# A two-helix minibinder at the surface of an SGNH hydrolase domain

A histidine in the Asp-x-x-His motif typical of SGNH hydrolases marked the site studied here, on an SGNH hydrolase-type esterase domain-containing protein from Pseudomonadota. All structures and outcomes below were computed, and none was measured in an experiment.

Target sequence: MKKTFLFCIFIFLTACEQATAPVFEKLHQDAVILAFGDSLTYGTGAPRESDYPSRLTELSQHKVINAGIPGEISSTGLKRLPVVLDKYQPELLILIHGGNDMLRRIPEQQLASNLRQMIDVARQRNVKVVMLGVPKPRLFLLDSAAIYQQIAEEQQVPIDLEALPTILGDNALKSDTIHPNSDGYRLMAESIHHLLVATGAL

Starting binder, 74 residues: MKKIIKKIIDIIMKEYLKEMKKFNKKMDEALDFFLSNDDMTLEEYQEAFRKYYDEEKEAWKKLQKIVDILEKLA

The binder's first helix ran from the target's Arg105 and Arg104 to its Val83. The second returned past the target's Ile69, Tyr42 and His179 to its Leu139. Each mutant was built on and compared with the baseline, the best design up to that point. Replaced residues always belonged to the binder.

## The target's Arg105 edge, Lys79 helix and Ile69 loop

The first mutant, with glutamate in place of Met13 and lysine in place of Leu17, was a poorer predicted binder. Both original side chains had rested against the target's Arg105, and Leu17 also against its Arg104. Glu13 formed a salt bridge with Arg105, but Lys17 found no stable partner. Lost nonpolar contact or a positive charge beside the arginines may have outweighed the bridge.

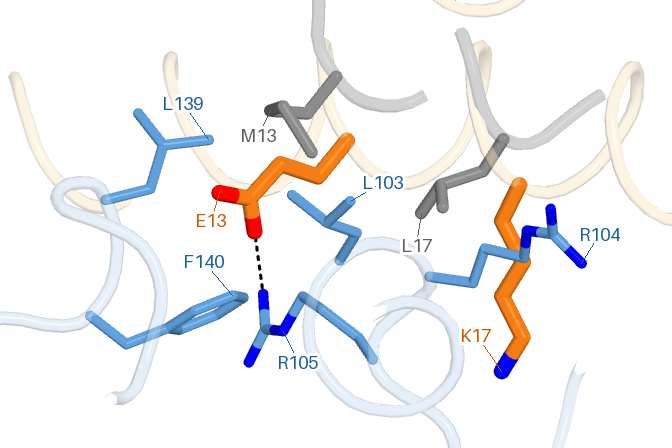
Glutamate in place of Met13 and lysine in place of Leu17 near Arg104 and Arg105, with old side chains gray, new ones orange and target residues blue. Dashes in these pictures mark polar contacts in a single prediction; some don't hold up in repeat predictions, and the text doesn't count them.

With phenylalanine in place of Tyr16 and glutamine in place of Leu42, predicted affinity was far lower. Tyr16 had only grazed the target's Leu103, whereas Leu42 had nestled against its Ala67 and Tyr88. The mutant could not be placed reliably on the target. A polar amide at that hydrophobic contact was a plausible cause, although neither replacement was tested alone.

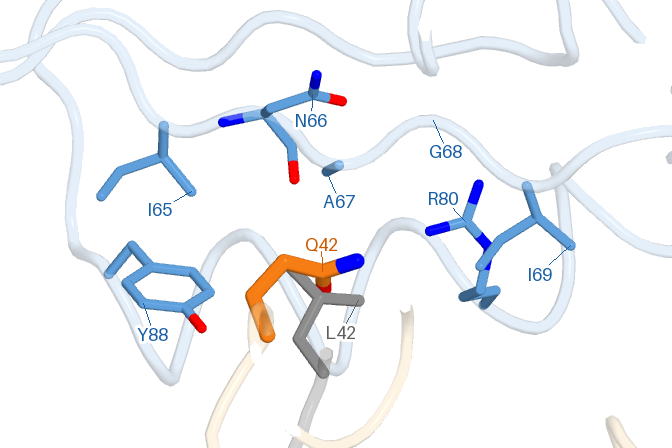
Glutamine in place of Leu42, with the target's Ala67, Ile69 and Tyr88.

Tyrosine in place of Gln46 left the ranking essentially unchanged. The glutamine had hydrogen-bonded to the target's Asn66 and Gly68 and touched its Tyr42 and Ile69. The ring lay against Tyr42 and Pro70 instead, apparently an even trade of hydrogen bonds for packing. Gln46 was retained.

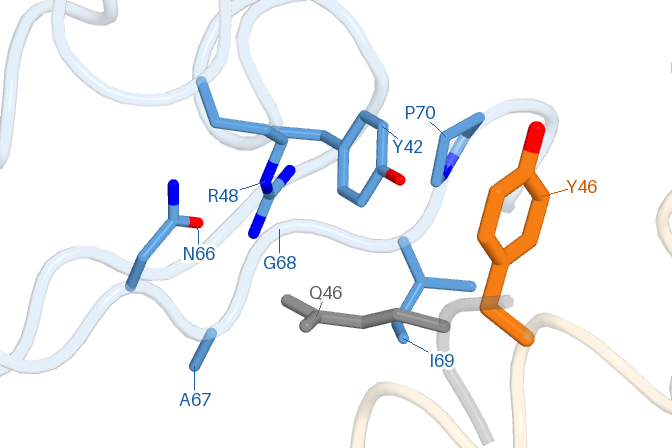
Tyrosine in place of Gln46, with the target's Tyr42, Asn66, Gly68 and Pro70.

Lysine in place of Asp32 made no appreciable difference to predicted binding. Neither side chain engaged the target consistently, which probably explained the tolerance of a reversed charge. The baseline kept its aspartate.

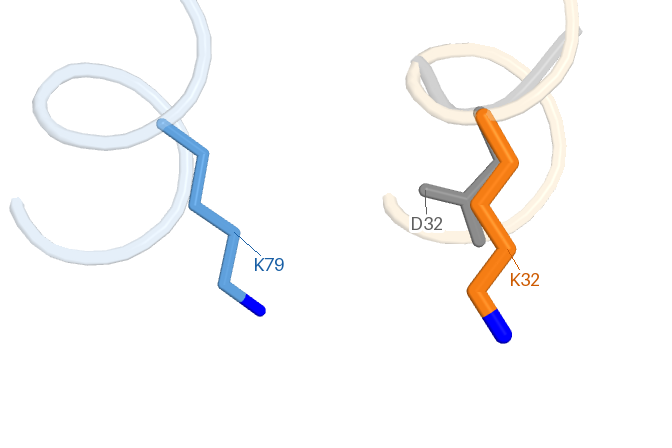
Lysine in place of Asp32, with the target's Lys79.

Leucine in place of Phe49 came out ahead in the prediction and was carried forward. The phenylalanine had only brushed the target's Ile69, while the leucine packed against it. Nearby, the binder's Asp38 and Met40 gained backbone hydrogen bonds to the target's Lys87, and Leu42 gained one to Tyr88. The smaller aliphatic side chain may have let the turn between the helices settle closer.

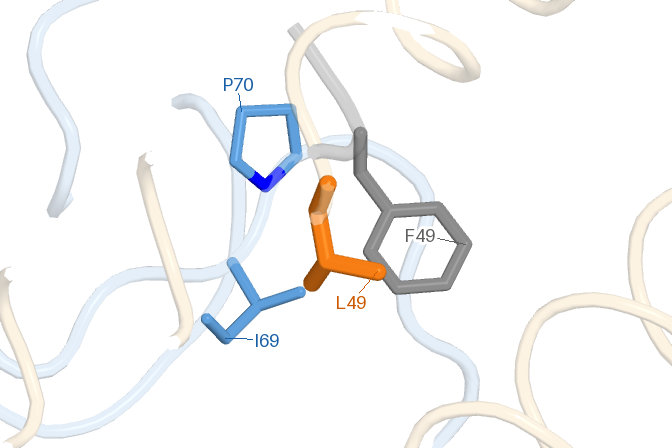
Leucine in place of Phe49, with the target's Ile69 and Pro70.

## The target's Arg104 and its His179 loop

The mutant with glutamate in place of Asn24 ranked lower. In the new baseline, the asparagine had hydrogen-bonded to the target's Arg104. Glutamate made a salt bridge there, but the binder's Phe23 lost contact with the same arginine. The longer, charged side chain may have disturbed the packing around Arg104.

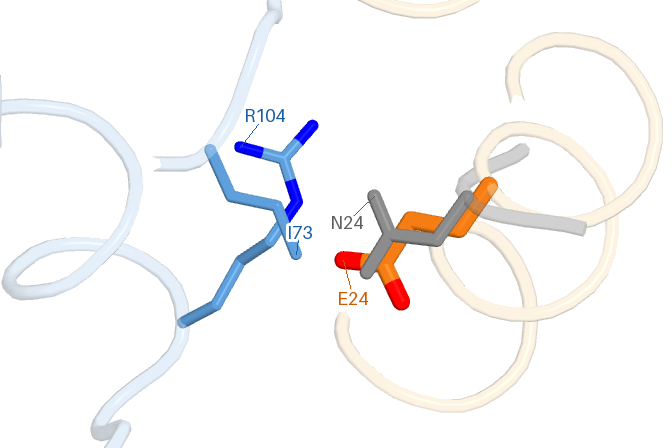
Glutamate in place of Asn24, with the target's Ile73 and Arg104.

Valine in place of Leu31, together with tyrosine in place of Gln64, gave a better predicted binder, which became the baseline. Val31 kept the leucine's contacts with the target's Thr76, Lys79 and Arg80, and the neighboring binder residue Asp32 gained a salt bridge to Lys79. Gln64 had hydrogen-bonded to the target's Thr177, whereas Tyr64 spread across Leu103, Leu139, Thr177 and Ile178. This largely nonpolar patch seemed suited to a ring, but the gain could not be assigned to either replacement.

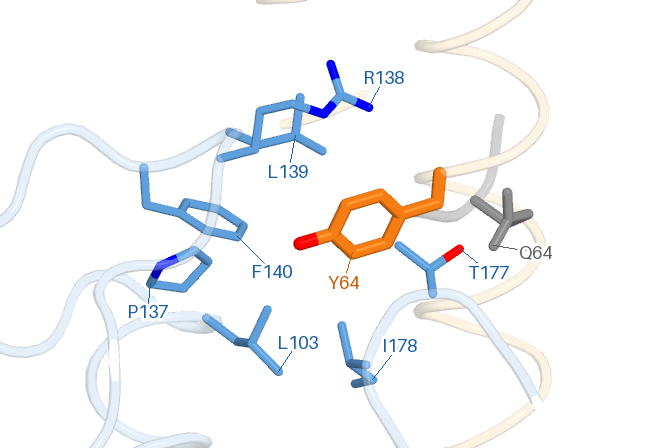
Tyrosine in place of Gln64, with the target's Leu103, Leu139, Thr177 and Ile178.

Tryptophan in place of Tyr16 and arginine in place of Lys57 were together predicted to diminish binding. Trp16 lay against the target's Leu103 and Arg104, which the tyrosine had scarcely reached. Arg57 touched the target's Thr44 and formed a salt bridge with Asp176, where the baseline's lysine had no lasting contact. However, the binder's Trp60 lost its contact with Asp176, and its Glu56 lost that with Gly71, so the additions may have displaced existing interactions.

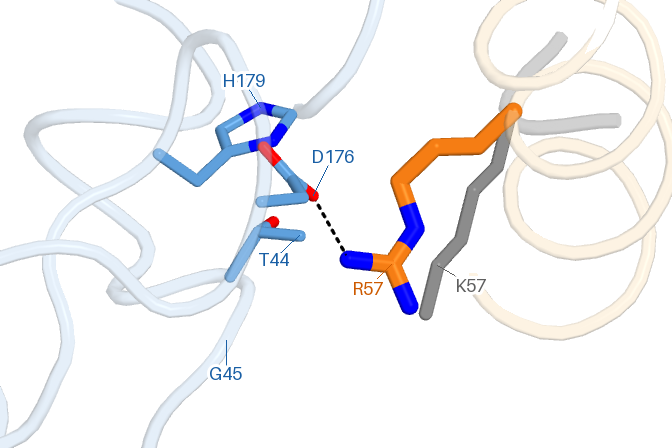
Arginine in place of Lys57, with the target's Thr44, Asp176 and His179.

Tryptophan in place of Tyr16, this time alone, also ranked lower. The indole reached the target's Leu103, but the binder's Tyr64 lost contact with that leucine and Met13 parted from the target's Arg105. The larger ring may have crowded its neighbors, and it could have accounted for the preceding decline without Arg57.

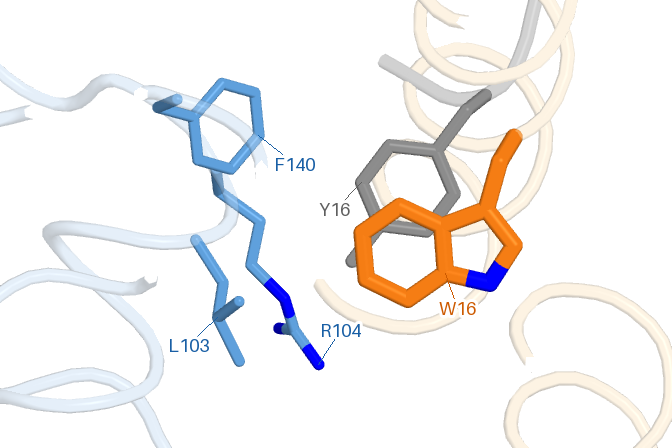
Tryptophan in place of Tyr16, with the target's Leu103, Arg104 and Phe140.

Predicted affinity was lower with histidine in place of Leu17. The leucine had leaned on the target's Arg104. Histidine kept that contact, hydrogen-bonded to the arginine's backbone and reached Arg105, while the distant binder residue Phe34 lost the target's Arg80 and Val84. The local contacts did not explain the decline, though this and the lysine mutant were consistent with a preference for a nonpolar side chain.

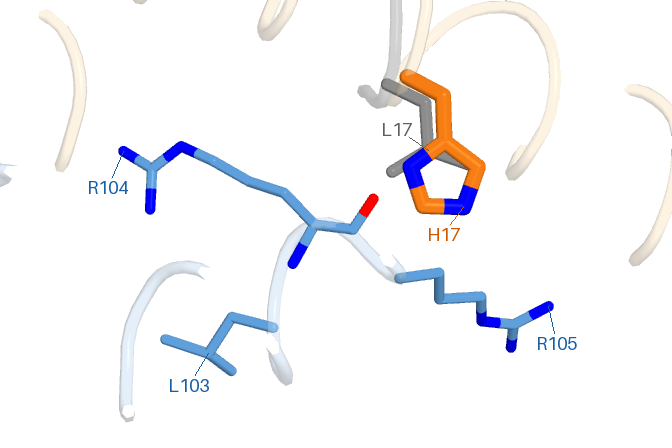
Histidine in place of Leu17, with the target's Leu103, Arg104 and Arg105.

## The target's Pro70 patch and the surrounding rim

Lysine in place of Tyr53 produced a much poorer predicted binder. The tyrosine had rested on the target's Tyr42 and Pro70, and the lysine held no target residue steadily. The binder's Glu56 also lost its salt bridge to the target's Arg104. A flexible, charged chain appeared ill suited to a surface formed by two rings.

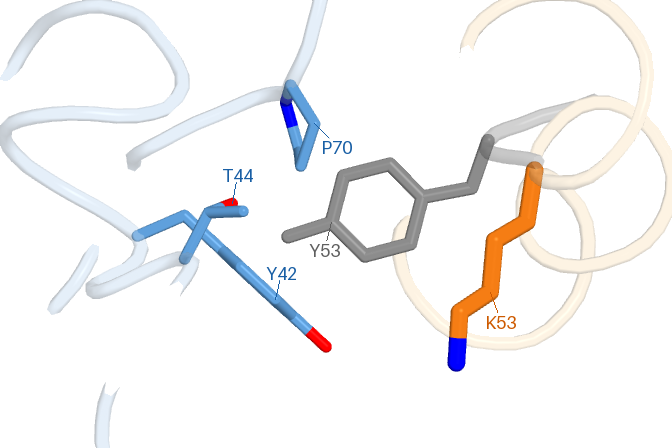
Lysine in place of Tyr53, with the target's Tyr42, Thr44 and Pro70.

Lysine in place of Glu71 ranked about level with the baseline and was not adopted. A salt bridge to the target's Arg138 gave way to a hydrogen bond with the backbone of its Leu139. This position near the binder's end seemed to accept either charge.

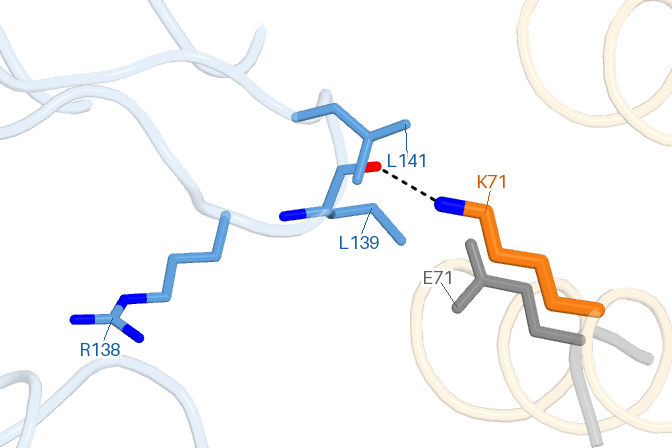
Lysine in place of Glu71, with the target's Arg138 and Leu139.

With valine in place of Tyr64, predicted affinity held roughly steady. Valine gave up the tyrosine's broad contact and only skimmed the target's Thr177, but the binder's Trp60 gained contacts with the target's Leu103 and Leu139, perhaps compensating. Tyr64 stayed in the baseline, although its ring appeared dispensable, which cautioned against crediting it with the earlier gain.

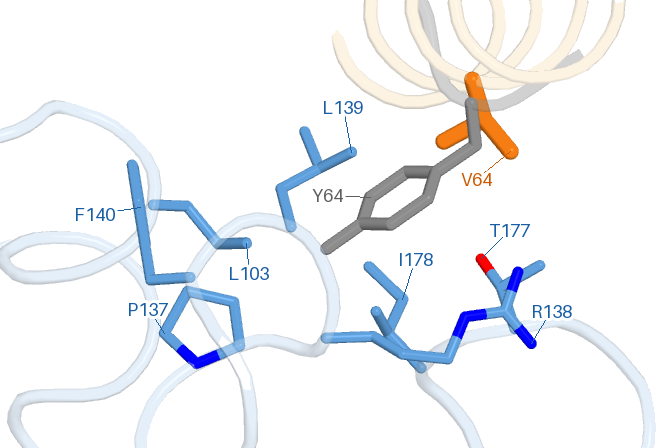
Valine in place of Tyr64, with the target's Leu103, Leu139, Thr177 and Ile178.

Tyrosine in place of Phe34 plus arginine in place of Lys57 came out about even in the prediction. Tyr34 kept the phenylalanine's contact with the target's Val84 but not with its Arg80. Arg57 again reached the target's Thr44 and Asp176, unlike the lysine. The replacements may each have been neutral or may have offset one another, and neither was kept.

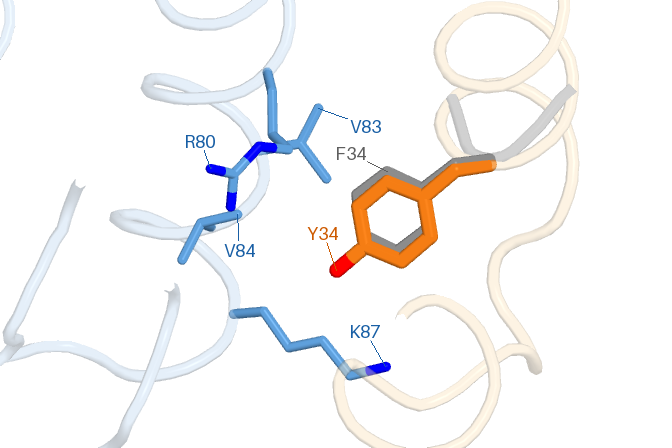
Tyrosine in place of Phe34, with the target's Arg80, Val83 and Val84.

Glycine in place of Tyr53 fell behind in the prediction. Contact with the target's Tyr42 vanished, and only a glancing touch on its Pro70 remained. Glycine also tends to destabilize helices. The decline was smaller than with lysine, suggesting that losing the ring was costly and introducing a charge cost more.

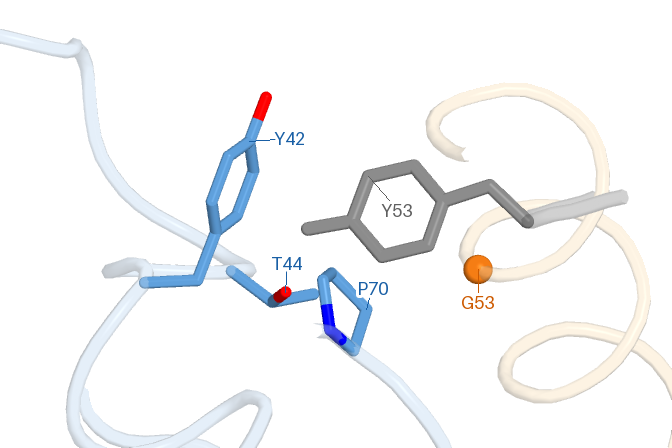
Glycine in place of Tyr53, with the target's Tyr42, Thr44 and Pro70.

Leucine in place of Met20 was predicted to diminish binding sharply. Both side chains touched the target's Arg104, but the binder's Phe23 lost that arginine and Phe34 lost the target's Arg80 and Val84. The contacts did not readily explain so large a drop. Branched leucine may have shifted the helix where flexible methionine had fitted.

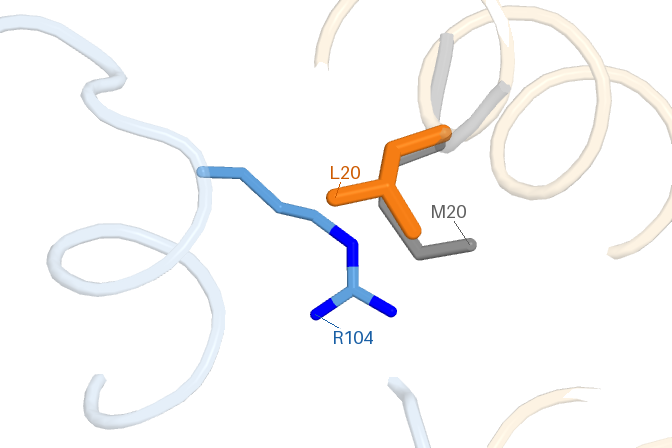
Leucine in place of Met20, with the target's Arg104.

## The interface as a whole

The best design carried valine in place of Leu31, leucine in place of Phe49 and tyrosine in place of Gln64. It ranked far higher than the starting binder, and its interface was modelled with confidence.

Final sequence: MKKIIKKIIDIIMKEYLKEMKKFNKKMDEAVDFFLSNDDMTLEEYQEALRKYYDEEKEAWKKLYKIVDILEKLA

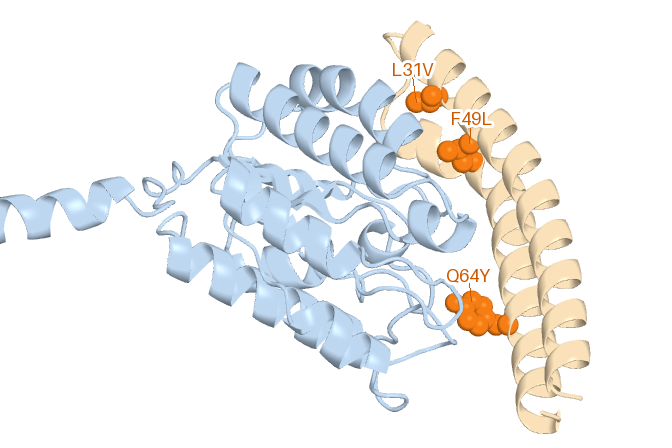
The final complex, with the target pale blue, the binder pale orange and the side chains at replaced positions 31, 49 and 64 as orange spheres.

The predictions favored an aromatic ring at binder position 53, against the target's Tyr42 and Pro70, and leucine at 49, against its Ile69. Beside the target's Arg104, they favored methionine at 20, leucine at 17 and neutral asparagine at 24. Leucine at 42, against the target's Ala67 and Tyr88, also appeared worth keeping, though the evidence came from a double mutant. Valine at 31 and tyrosine at 64 were favored as a pair, while positions 32, 46, 64 and 71 each tolerated a quite different side chain.

The predictions argued against lysine or glycine at 53, leucine at 20, histidine at 17, glutamate at 24 and tryptophan at 16. No mutant that introduced a charged side chain to form a new salt bridge ranked higher. Overall, the models favored well-fitted nonpolar packing, even beside the target's arginines, over added charge.